# Side-chain substitutions in a minibinder for ribosomal protein bS6

The target is small ribosomal subunit protein bS6 from Alphaproteobacteria: MALYEHLLIARQDISAQAVDALATHLKTIVEGEGGKVEKQEYWGLRGLAYRIKKNRKGHYVLLNINAPAKAVIELERQLKINEDVLRFLTVKVEAFEVSSNKARRDDRADKPEAENTEELV

The starting binder has 67 residues: HNLIPMVRRVFKDGSDDQVVTMLEIYVGVYGNVPGKDEIIRLKKIYRATRSEDAIIALRKILKKIAQ

The two are predicted to dock like this:
């Protein structure tokens, strides 16, 4: 099990339904290999560096994936042959880009004795 | 949404193919202004790579940022 950030770019002219179906398909692949998609973010239509298959923009979708490596291998294999996919990138990460954790406070076990103790400063 | 953390991670630990793809995406989202170190890395990959797909992408990226 490892954490991955996956960025997917779909061709400009597919419907919102098709983008959602694509993302759902990817979630099904991940779950079928024993993983989980922990977050899905739609970033909207955004630019491409140059025209790719006559597209100047694409639908950008971010998936946060917690899965075995074989899930990512299969995911990428299927994306390579999908006509609606312009680009994708999967990056192994140590933690997702989310709100900060208060690491000094969160590495403590939940102990009853901490109820009146402040940990400062 | 911010690509900079992903760019840094790929630049540090990514394969050449991942670096090319990441910087292609970066140029598309932010326009034509990758950093100097990123351009040097792309040119180095362009000279060394044997991947036809990578050569095609690199040629287009480098041409785009020269404009």
């Amino acid at each position: 099990m490892a954490l991955y950030e996956h960025l997917l770019i779909a061709r400009q002219d597919i419907s919102a339904q098709a983008v959602d179906a694509l993302a759902t398909h990817l979630k099904t692949i991940v779950e079928g290999e024993g993983g989980k998609v922990e977050k899905q973010e739609y970033w909207g239509l955004r630019g491409l560096a140059y025209r790719i298959k006559k597209n100047r923009k694409g639908h950008y979708v971010l998936l946060n994936i917690n899965a075995p490596a074989k899930a990512v291998i299969e995911l990428e294999r299927q994306l390579k042959i999908n006509e609606d996919v312009l680009r994708f990138l999967t990056v192994k990460v140590e933690a997702f880009e989310v709100s900060s954790n208060k690491a000094r406070r969160d590495d403590r076990a939940d102990k009853p004795e901490a109820e009146n103790t402040e940990e400062l400063v | 949404h911010n690509l900079i953390p992903m760019v840094r991670r790929v630049f540090k630990d990514g394969s050449d193919d991942q670096v090319v793809t990441m910087l292609e995406i970066y140029v598309g989202v932010y326009g034509n202004v990758p950093g100097k170190d990123e351009i040097i890395r792309l040119k180095k990959i362009y000279r060394a790579t044997r991947s036809e797909d990578a050569i095609i992408a690199l040629r287009k990226i480098l041409k785009k940022i020269a404009q």

The site is a β-sheet face and its adjoining loops. The binder's first helix lies against target Trp43, Val91, Val93 and Glu97, while its second covers target Leu7, Ile9, Leu89 and Tyr60 and reaches Ala49, Tyr50 and Arg87.

All structures and binding effects described here are inferred by computation rather than observed. Each round alters the binder and is compared with the baseline, the best design up to that point.

## Round 1: Gly35→Leu

Gly35 sits in a binder loop with no steady target contact. Should it become leucine, recognition of the target is predicted to deteriorate, so the baseline stands. Leucine finds no partner either, although binder Met6 gains target Glu5 and binder Ile25 gains target Leu89. The contacts do not explain the loss; the loop may need glycine's backbone freedom.

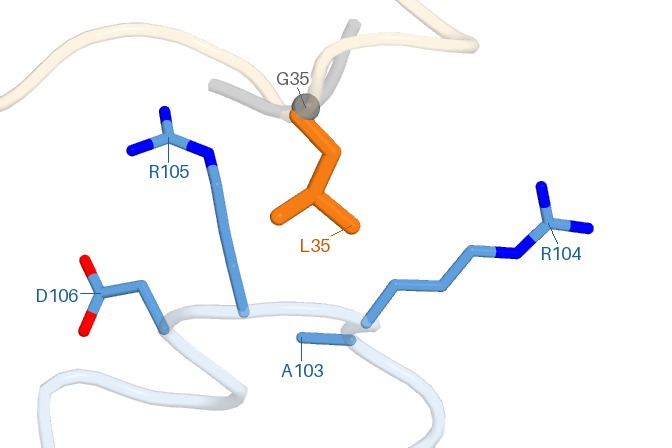
Gly35→Leu near target Ala103 to Asp106, with the old binder laid onto the new pose; close-ups show the old side chain in gray, the new in orange and target residues in blue. Each close-up shows one of several predicted models, with close polar atoms joined by dashes; the text follows the consensus of the predictions, so the two can differ.

## Round 2: Leu3→Ile + Gly28→Thr

Leu3, in helix 1, rests on target Trp43, and Gly28, in helix 2, grazes target Gly47, Leu48 and Ala49. The variant loses much of its predicted affinity and is discarded. No reliable binding arrangement emerges. Both new side chains are β-branched, which helices accommodate poorly, but their effects cannot be separated here.

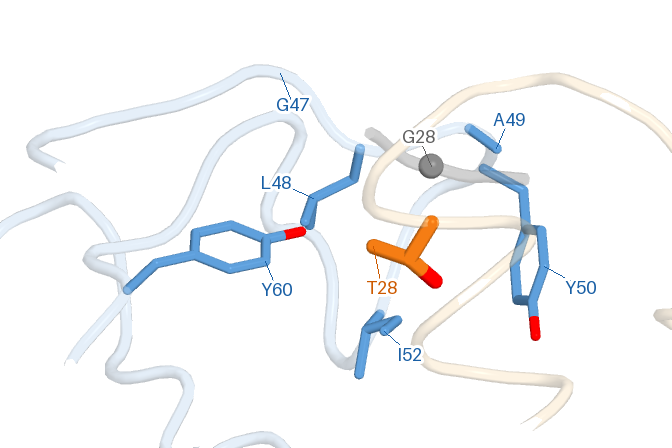
Gly28→Thr with target Gly47 to Tyr50, Ile52 and Tyr60.

## Round 3: Ala57→Val

Ala57, in helix 4, lightly touches target Tyr50. In the valine variant, the modelled bond with the target is stronger, and this design becomes the baseline. Valine brushes both Tyr50 and Arg87 of the target. It may fill a little space at the rim, though such faint contacts are a weak explanation.

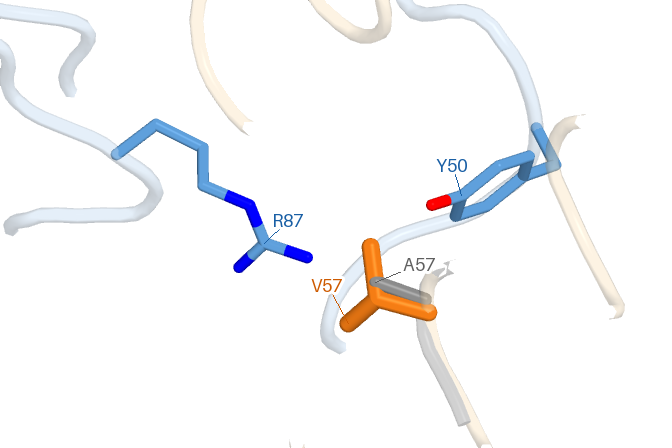
Ala57→Val with target Tyr50 and Arg87, the old binder laid onto the new pose.

## Round 4: Arg9→Lys + Lys43→Val

Arg9, in helix 1, forms salt bridges with target Glu5 and Glu97 and lies against Val91 and Val93. Binder Lys43, in helix 3, has no lasting target contact. Given these substitutions, predicted binding rises, and both are carried forward.

Lys9 keeps the salt bridges and Val93 but releases Val91, while binder Val43 remains clear of the target. Binder Ile56 now meets target Tyr50, and binder Lys60 packs against target Ala49 and hydrogen-bonds to its backbone. A closer fit on that loop may account for the gain, which cannot be assigned to either substitution.

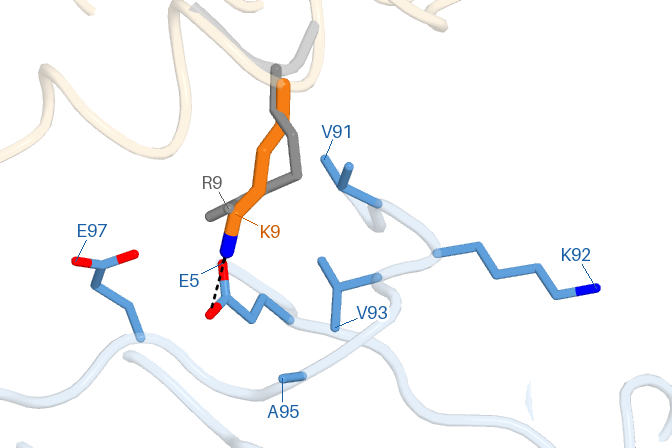
Arg9→Lys with target Glu5, Val91 to Val93, Ala95 and Glu97.

## Round 5: Leu3→Glu

Leu3 leans on the indole ring of target Trp43. Computed affinity following the substitution turns out far lower, and leucine stays. The complex no longer has a credible pose. A carboxylate is costly to bury against an aromatic face, and since it is the only change, position 3 appears to be a hydrophobic anchor.

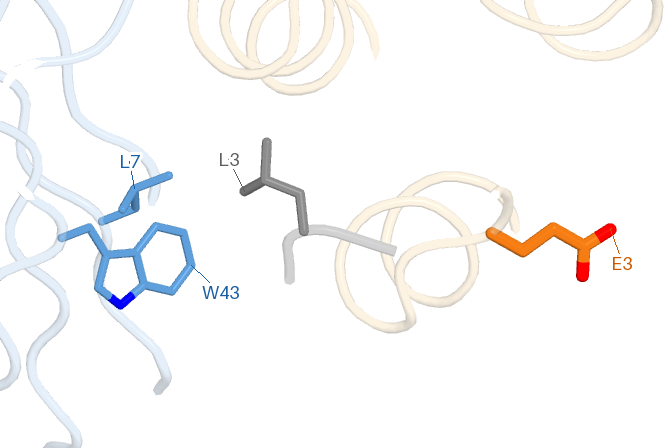
Leu3→Glu with target Leu7 and Trp43, the variant laid onto the earlier design's pose.

## Round 6: Val10→Thr + Glu24→Asp

Val10, in helix 1, contacts target Val91. Glu24, in helix 2, hydrogen-bonds to target Tyr50, forms a salt bridge with Arg87 and packs against both. Versus the baseline, the variant is probably a much weaker binder, and it is rejected.

Thr10 only skims target Leu89 and Val91. Asp24 keeps the polar interactions but no longer packs against Arg87. The binder shifts, losing the contacts its Ile56 and Lys60 gained in round 4. Either the added polarity or the shorter acid could be responsible.

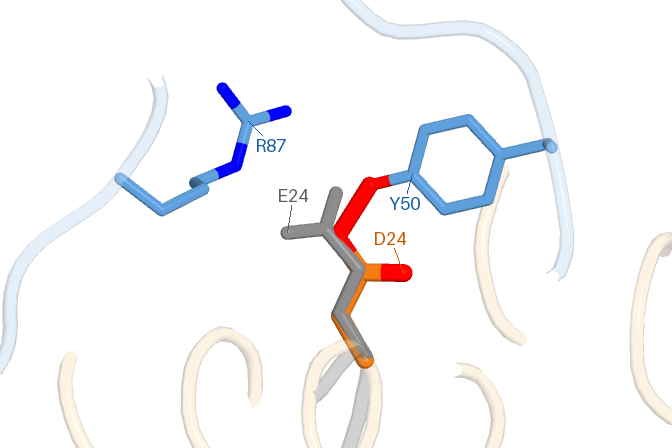
Glu24→Asp with target Tyr50 and Arg87, the old binder laid onto the new pose.

## Round 7: Asn2→Arg + Glu24→Asp

Asn2, in the binder's N-terminal loop, grazes target Trp43, while Glu24 holds target Tyr50 and Arg87. Should both be replaced, recognition is expected to deteriorate sharply, so neither substitution is kept. The binder cannot be placed with confidence. The aspartate shared with round 6 is a suspect, but the arginine may contribute.

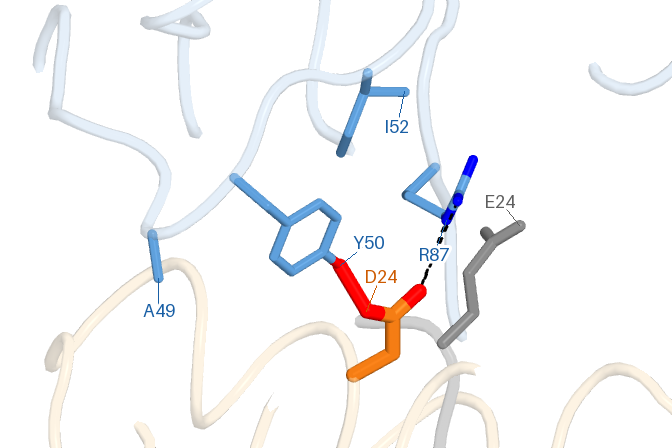
Glu24→Asp with target Ala49, Tyr50, Ile52 and Arg87.

## Round 8: Ser15→Asp + Val57→Ala

Ser15 occupies a binder loop without a stable target contact, and Val57 just reaches target Tyr50. The variant gains predicted affinity and becomes the baseline, undoing the substitution of round 3.

Neither new residue engages the target, yet the interface rearranges. Binder Met6 and Ile25 settle on target Leu89, and binder Thr21 moves from Leu89 to Arg87. Binder Val10 leaves target Val91, and Ile25 leaves target Ile9. Asp15 might stabilize the start of helix 2, but its effect is not isolated. Valine at 57 is evidently dispensable here.

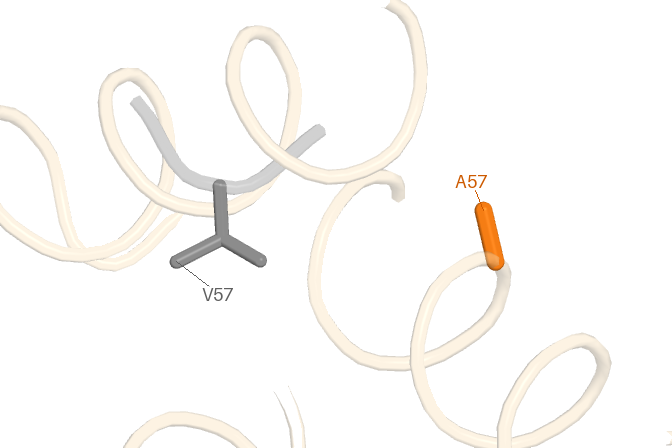
Val57→Ala, with the old binder laid onto the new pose and no target residue close enough to draw.

## Round 9: His1→Phe + Val29→Leu

The N-terminal His1 lies on target Trp43, and Val29, in helix 2, on target Tyr60. In this variant, the modelled bond is about as strong as in the baseline, which is retained. Phe1 keeps Trp43, and Leu29 adds target Trp43 and Arg46 to Tyr60. Binder Thr21 loses target Arg87, which may offset the extra packing.

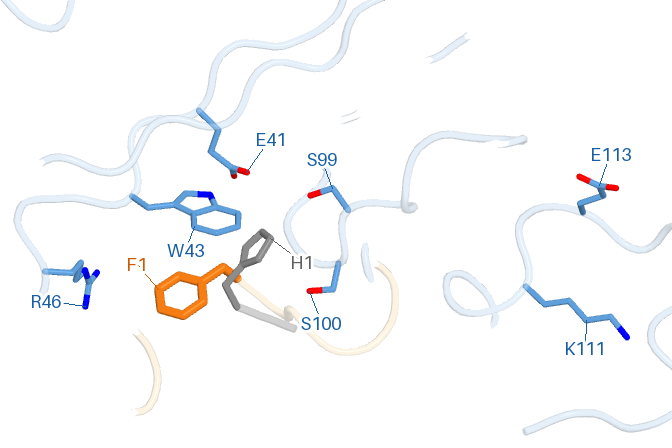
His1→Phe with target residues including Glu41, Trp43 and Arg46.

## Round 10: Tyr30→Phe

Tyr30, in helix 2, makes no persistent target contact. Given phenylalanine, predicted binding stays roughly level, and the baseline is unchanged. The new ring is equally unengaged, suggesting that the hydroxyl contributes little.

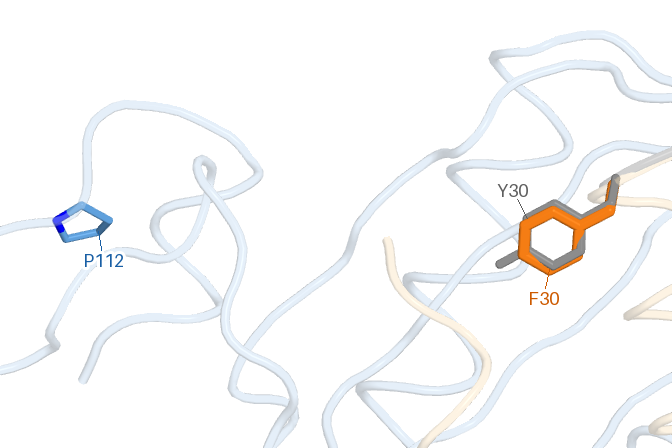
Tyr30→Phe near target Pro112.

## Round 11: Asn2→Asp + Val29→Tyr

Asn2 now has no steady partner, and Val29 touches target Tyr60. Computed affinity following these substitutions turns out essentially unchanged, and they are not adopted.

Asp2 brushes target Trp43, while Tyr29 spans target Trp43, Arg46 and Tyr60. Binder Met6 gains target Glu5 and Leu7, Thr21 returns from target Arg87 to Leu89, and Ile25 loses Leu89. Position 29 seems to have room for bulk without profiting from it.

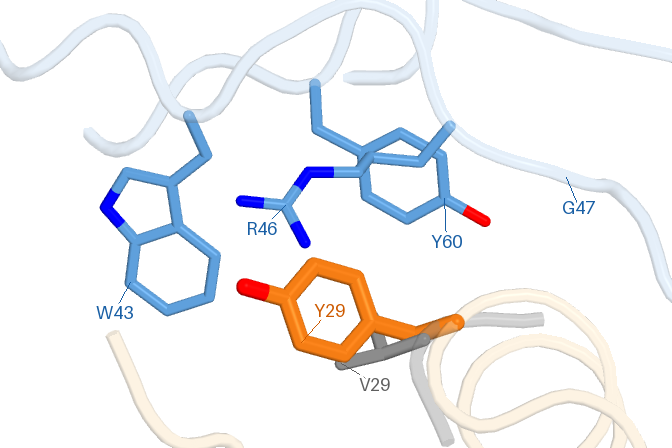
Val29→Tyr with target Trp43, Arg46, Gly47 and Tyr60.

## Round 12: His1→Lys + Lys9→Met

His1 contacts target Trp43, and in this baseline Lys9 rests on target Val93 without its earlier salt bridges. Versus the baseline, the variant is probably an equally good binder, and it is set aside. Lys1 keeps Trp43 but approaches the like-charged target Arg104, while Met9 covers target Val91 and Val93. A positive charge at position 9 appears unnecessary.

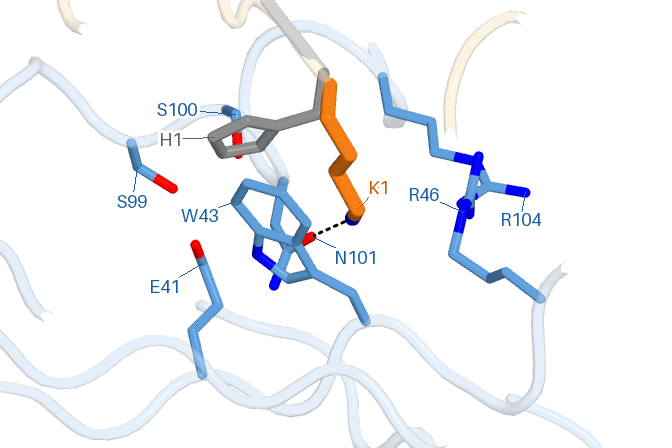
His1→Lys with target residues including Glu41, Trp43, Arg46 and Arg104.

## Round 13: Glu24→Asp + Lys44→Gln

Glu24 engages target Tyr50 and Arg87, and Lys44, in helix 3, also lies against Tyr50. Should both change, recognition is predicted to deteriorate, leaving the baseline in place.

Gln44 keeps Tyr50, and binder Arg47 gains a hydrogen bond to it. Asp24 preserves its hydrogen bond and salt bridge, but both it and binder Thr21 stop packing against Arg87. Although aspartate is never tested alone, its recurring losses suggest that glutamate's extra methylene matters.

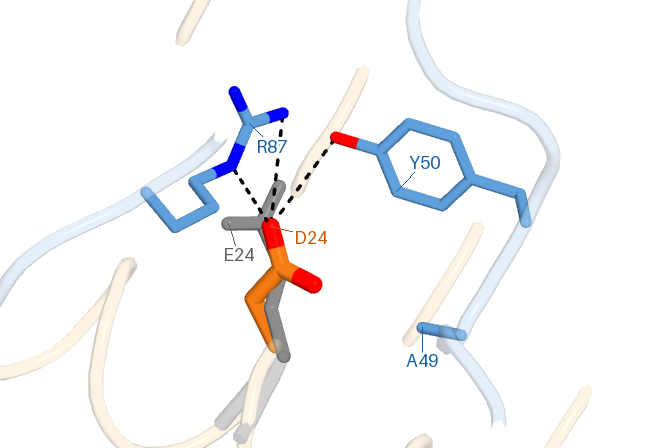
Glu24→Asp with target Ala49, Tyr50 and Arg87.

## Round 14: Leu3→Tyr + Lys9→Glu

Leu3 sits on target Trp43 and Lys9 on target Val93. The variant suffers a large loss of predicted affinity and is dropped.

The binder repositions, with its Pro5 and Met6 meeting target Glu5. Tyr3 merely grazes target Glu97, and both it and His1 lose Trp43. Glu9 lies on target Val91 and Val93, close to the like-charged Glu94. The lost anchor and charge repulsion are both plausible causes.

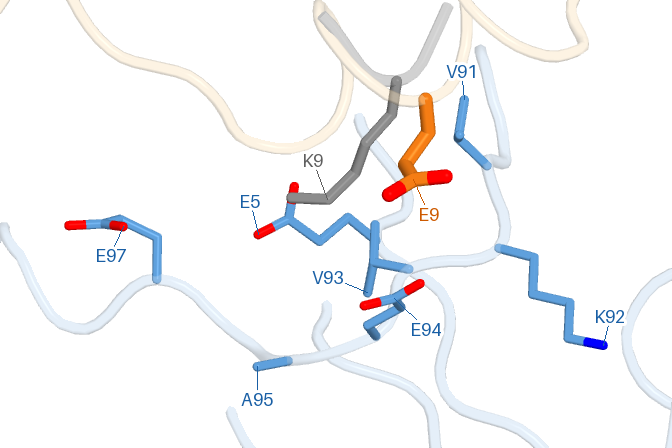
Lys9→Glu with target Glu5, Val91 to Ala95 and Glu97.

## Round 15: His1→Gln

His1 rests against target Trp43. In the glutamine variant, the modelled bond is about as strong as in the baseline, so histidine remains. Gln1 keeps that contact and adds a hydrogen bond to target Arg46. At a chain end, such a bond probably gains little over bonding to water.

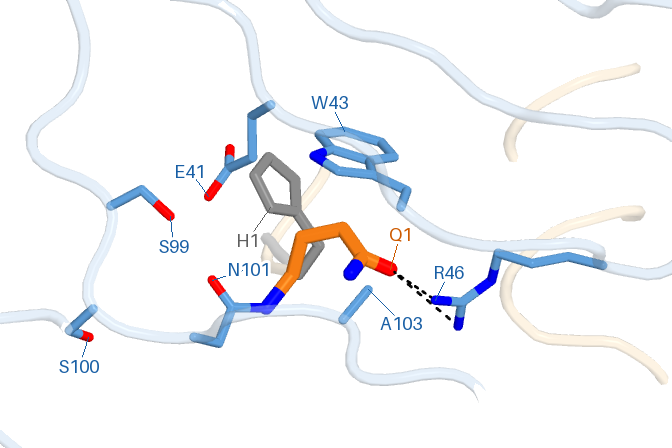
His1→Gln with target residues including Glu41, Trp43 and Arg46.

## Round 16: Asn2→Gln + Arg47→Tyr

Asn2 lacks a steady contact, while binder Arg47, in helix 3, sits near the like-charged target Arg87. Given these substitutions, predicted binding drops, and the baseline holds.

Gln2 just reaches target Trp43, and Tyr47 skims target Tyr50 and Arg87. Binder Met6 and Val10 gain target Glu5 and Val91, respectively, and Thr21 trades target Arg87 for Leu89. Removing an apparent repulsion does not deliver a gain in this pair, and the contacts leave the loss unexplained.

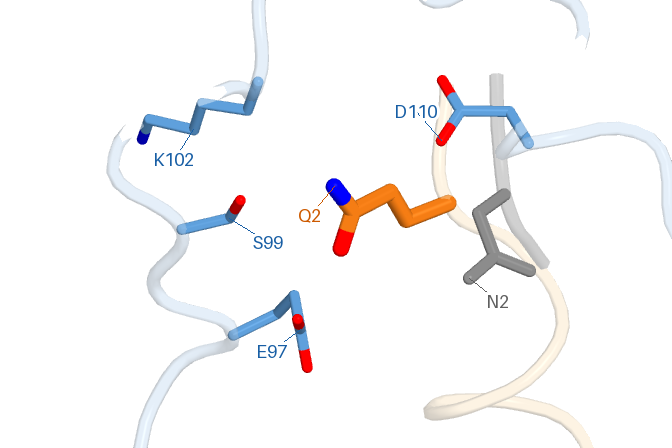
Asn2→Gln with target Glu97, Ser99, Lys102 and Asp110, the old binder laid onto the new pose.

## Round 17: Gly28→Thr

Gly28 lies lightly against target Gly47, Leu48, Ala49 and Tyr60. Computed affinity following the substitution turns out lower, and glycine is kept.

Thr28 hydrogen-bonds to the Ala49 backbone and meets Tyr60, which binder Val29 loses. Binder His1, Lys9 and Arg47 gain interactions with target Glu97, Glu94 and Tyr50, respectively. These do not compensate, perhaps because a side chain here hinders the close approach of helix 2.

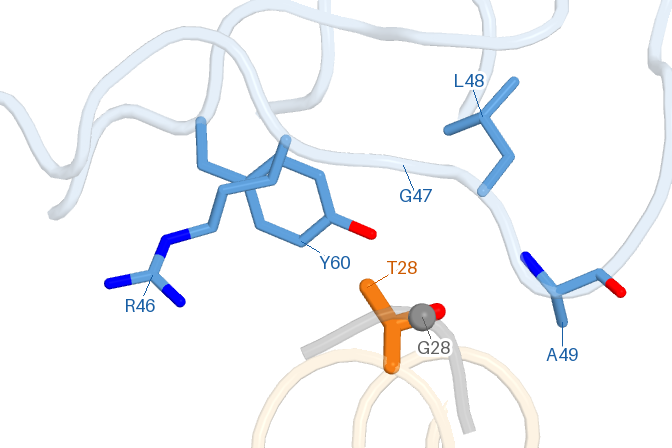
Gly28→Thr with target Arg46 to Ala49 and Tyr60.

## Round 18: Asn2→Met + Gly28→Val

Asn2 is unengaged, and Gly28 skirts target Gly47 to Ala49 and Tyr60. Versus the baseline, the variant is probably the weaker binder, and it is not carried forward.

Met2 reaches target Trp43, Leu62 and Glu97, and Val28 presses on target Gly47 to Ala49. The binder shifts, so that its Glu24 stops packing against target Arg87 and its Val29 loses target Tyr60. This fits crowding at position 28, though methionine may share the blame.

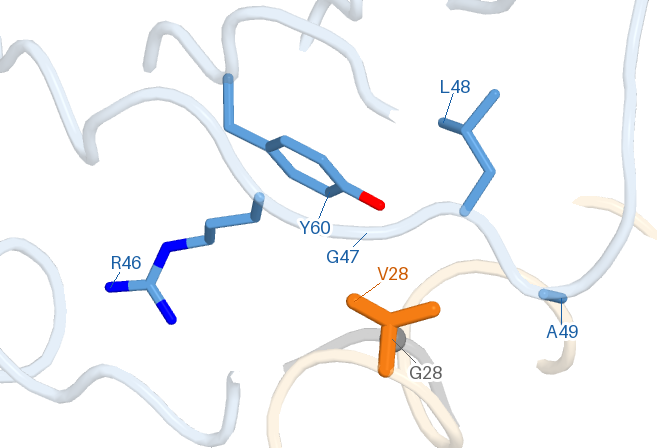
Gly28→Val with target Arg46 to Ala49 and Tyr60, the old binder laid onto the new pose.

## The resulting design

The best design is that of round 8: HNLIPMVRKVFKDGDDDQVVTMLEIYVGVYGNVPGKDEIIRLVKIYRATRSEDAIIALRKILKKIAQ

It carries Arg9→Lys + Ser15→Asp + Lys43→Val and is predicted to bind far better than the start, with a confidently modelled interface. Binder Ile40, Val43 and Lys44 all lie against target Tyr50 in this model.

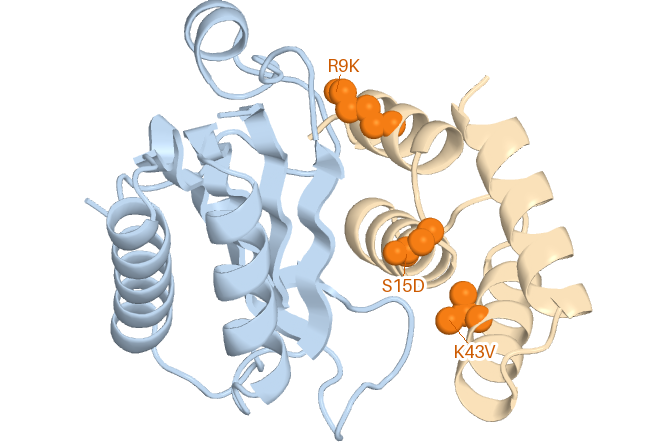
The whole final complex, with the target pale blue, the binder pale orange and side chains that differ from the start as orange spheres.

## What the target asks of a binder

The predictions favor leucine at binder position 3 against target Trp43, glutamate at 24 between target Tyr50 and Arg87, and glycine at 28 beside target Gly47 to Ala49. Binder Met6, Gln18, Met22 and Ile25 gather on target Leu89, with Gln18 also hydrogen-bonding to the Thr90 backbone, although none of these is varied.

Position 9 appears to suit a long side chain, lysine or methionine, over target Val93. Position 1 tolerates varied chemistry, and position 29 accepts valine, leucine or tyrosine against target Tyr60.

The predictions argue most directly against an acid at 3, threonine at 28 and leucine in place of Gly35. Isoleucine or tyrosine at 3, glutamate at 9, threonine at 10, aspartate at 24 and valine at 28 are also suspect, on the evidence of paired substitutions only. Overall, the predictions favor preserving the close fit of the helices over adding contacts at its expense.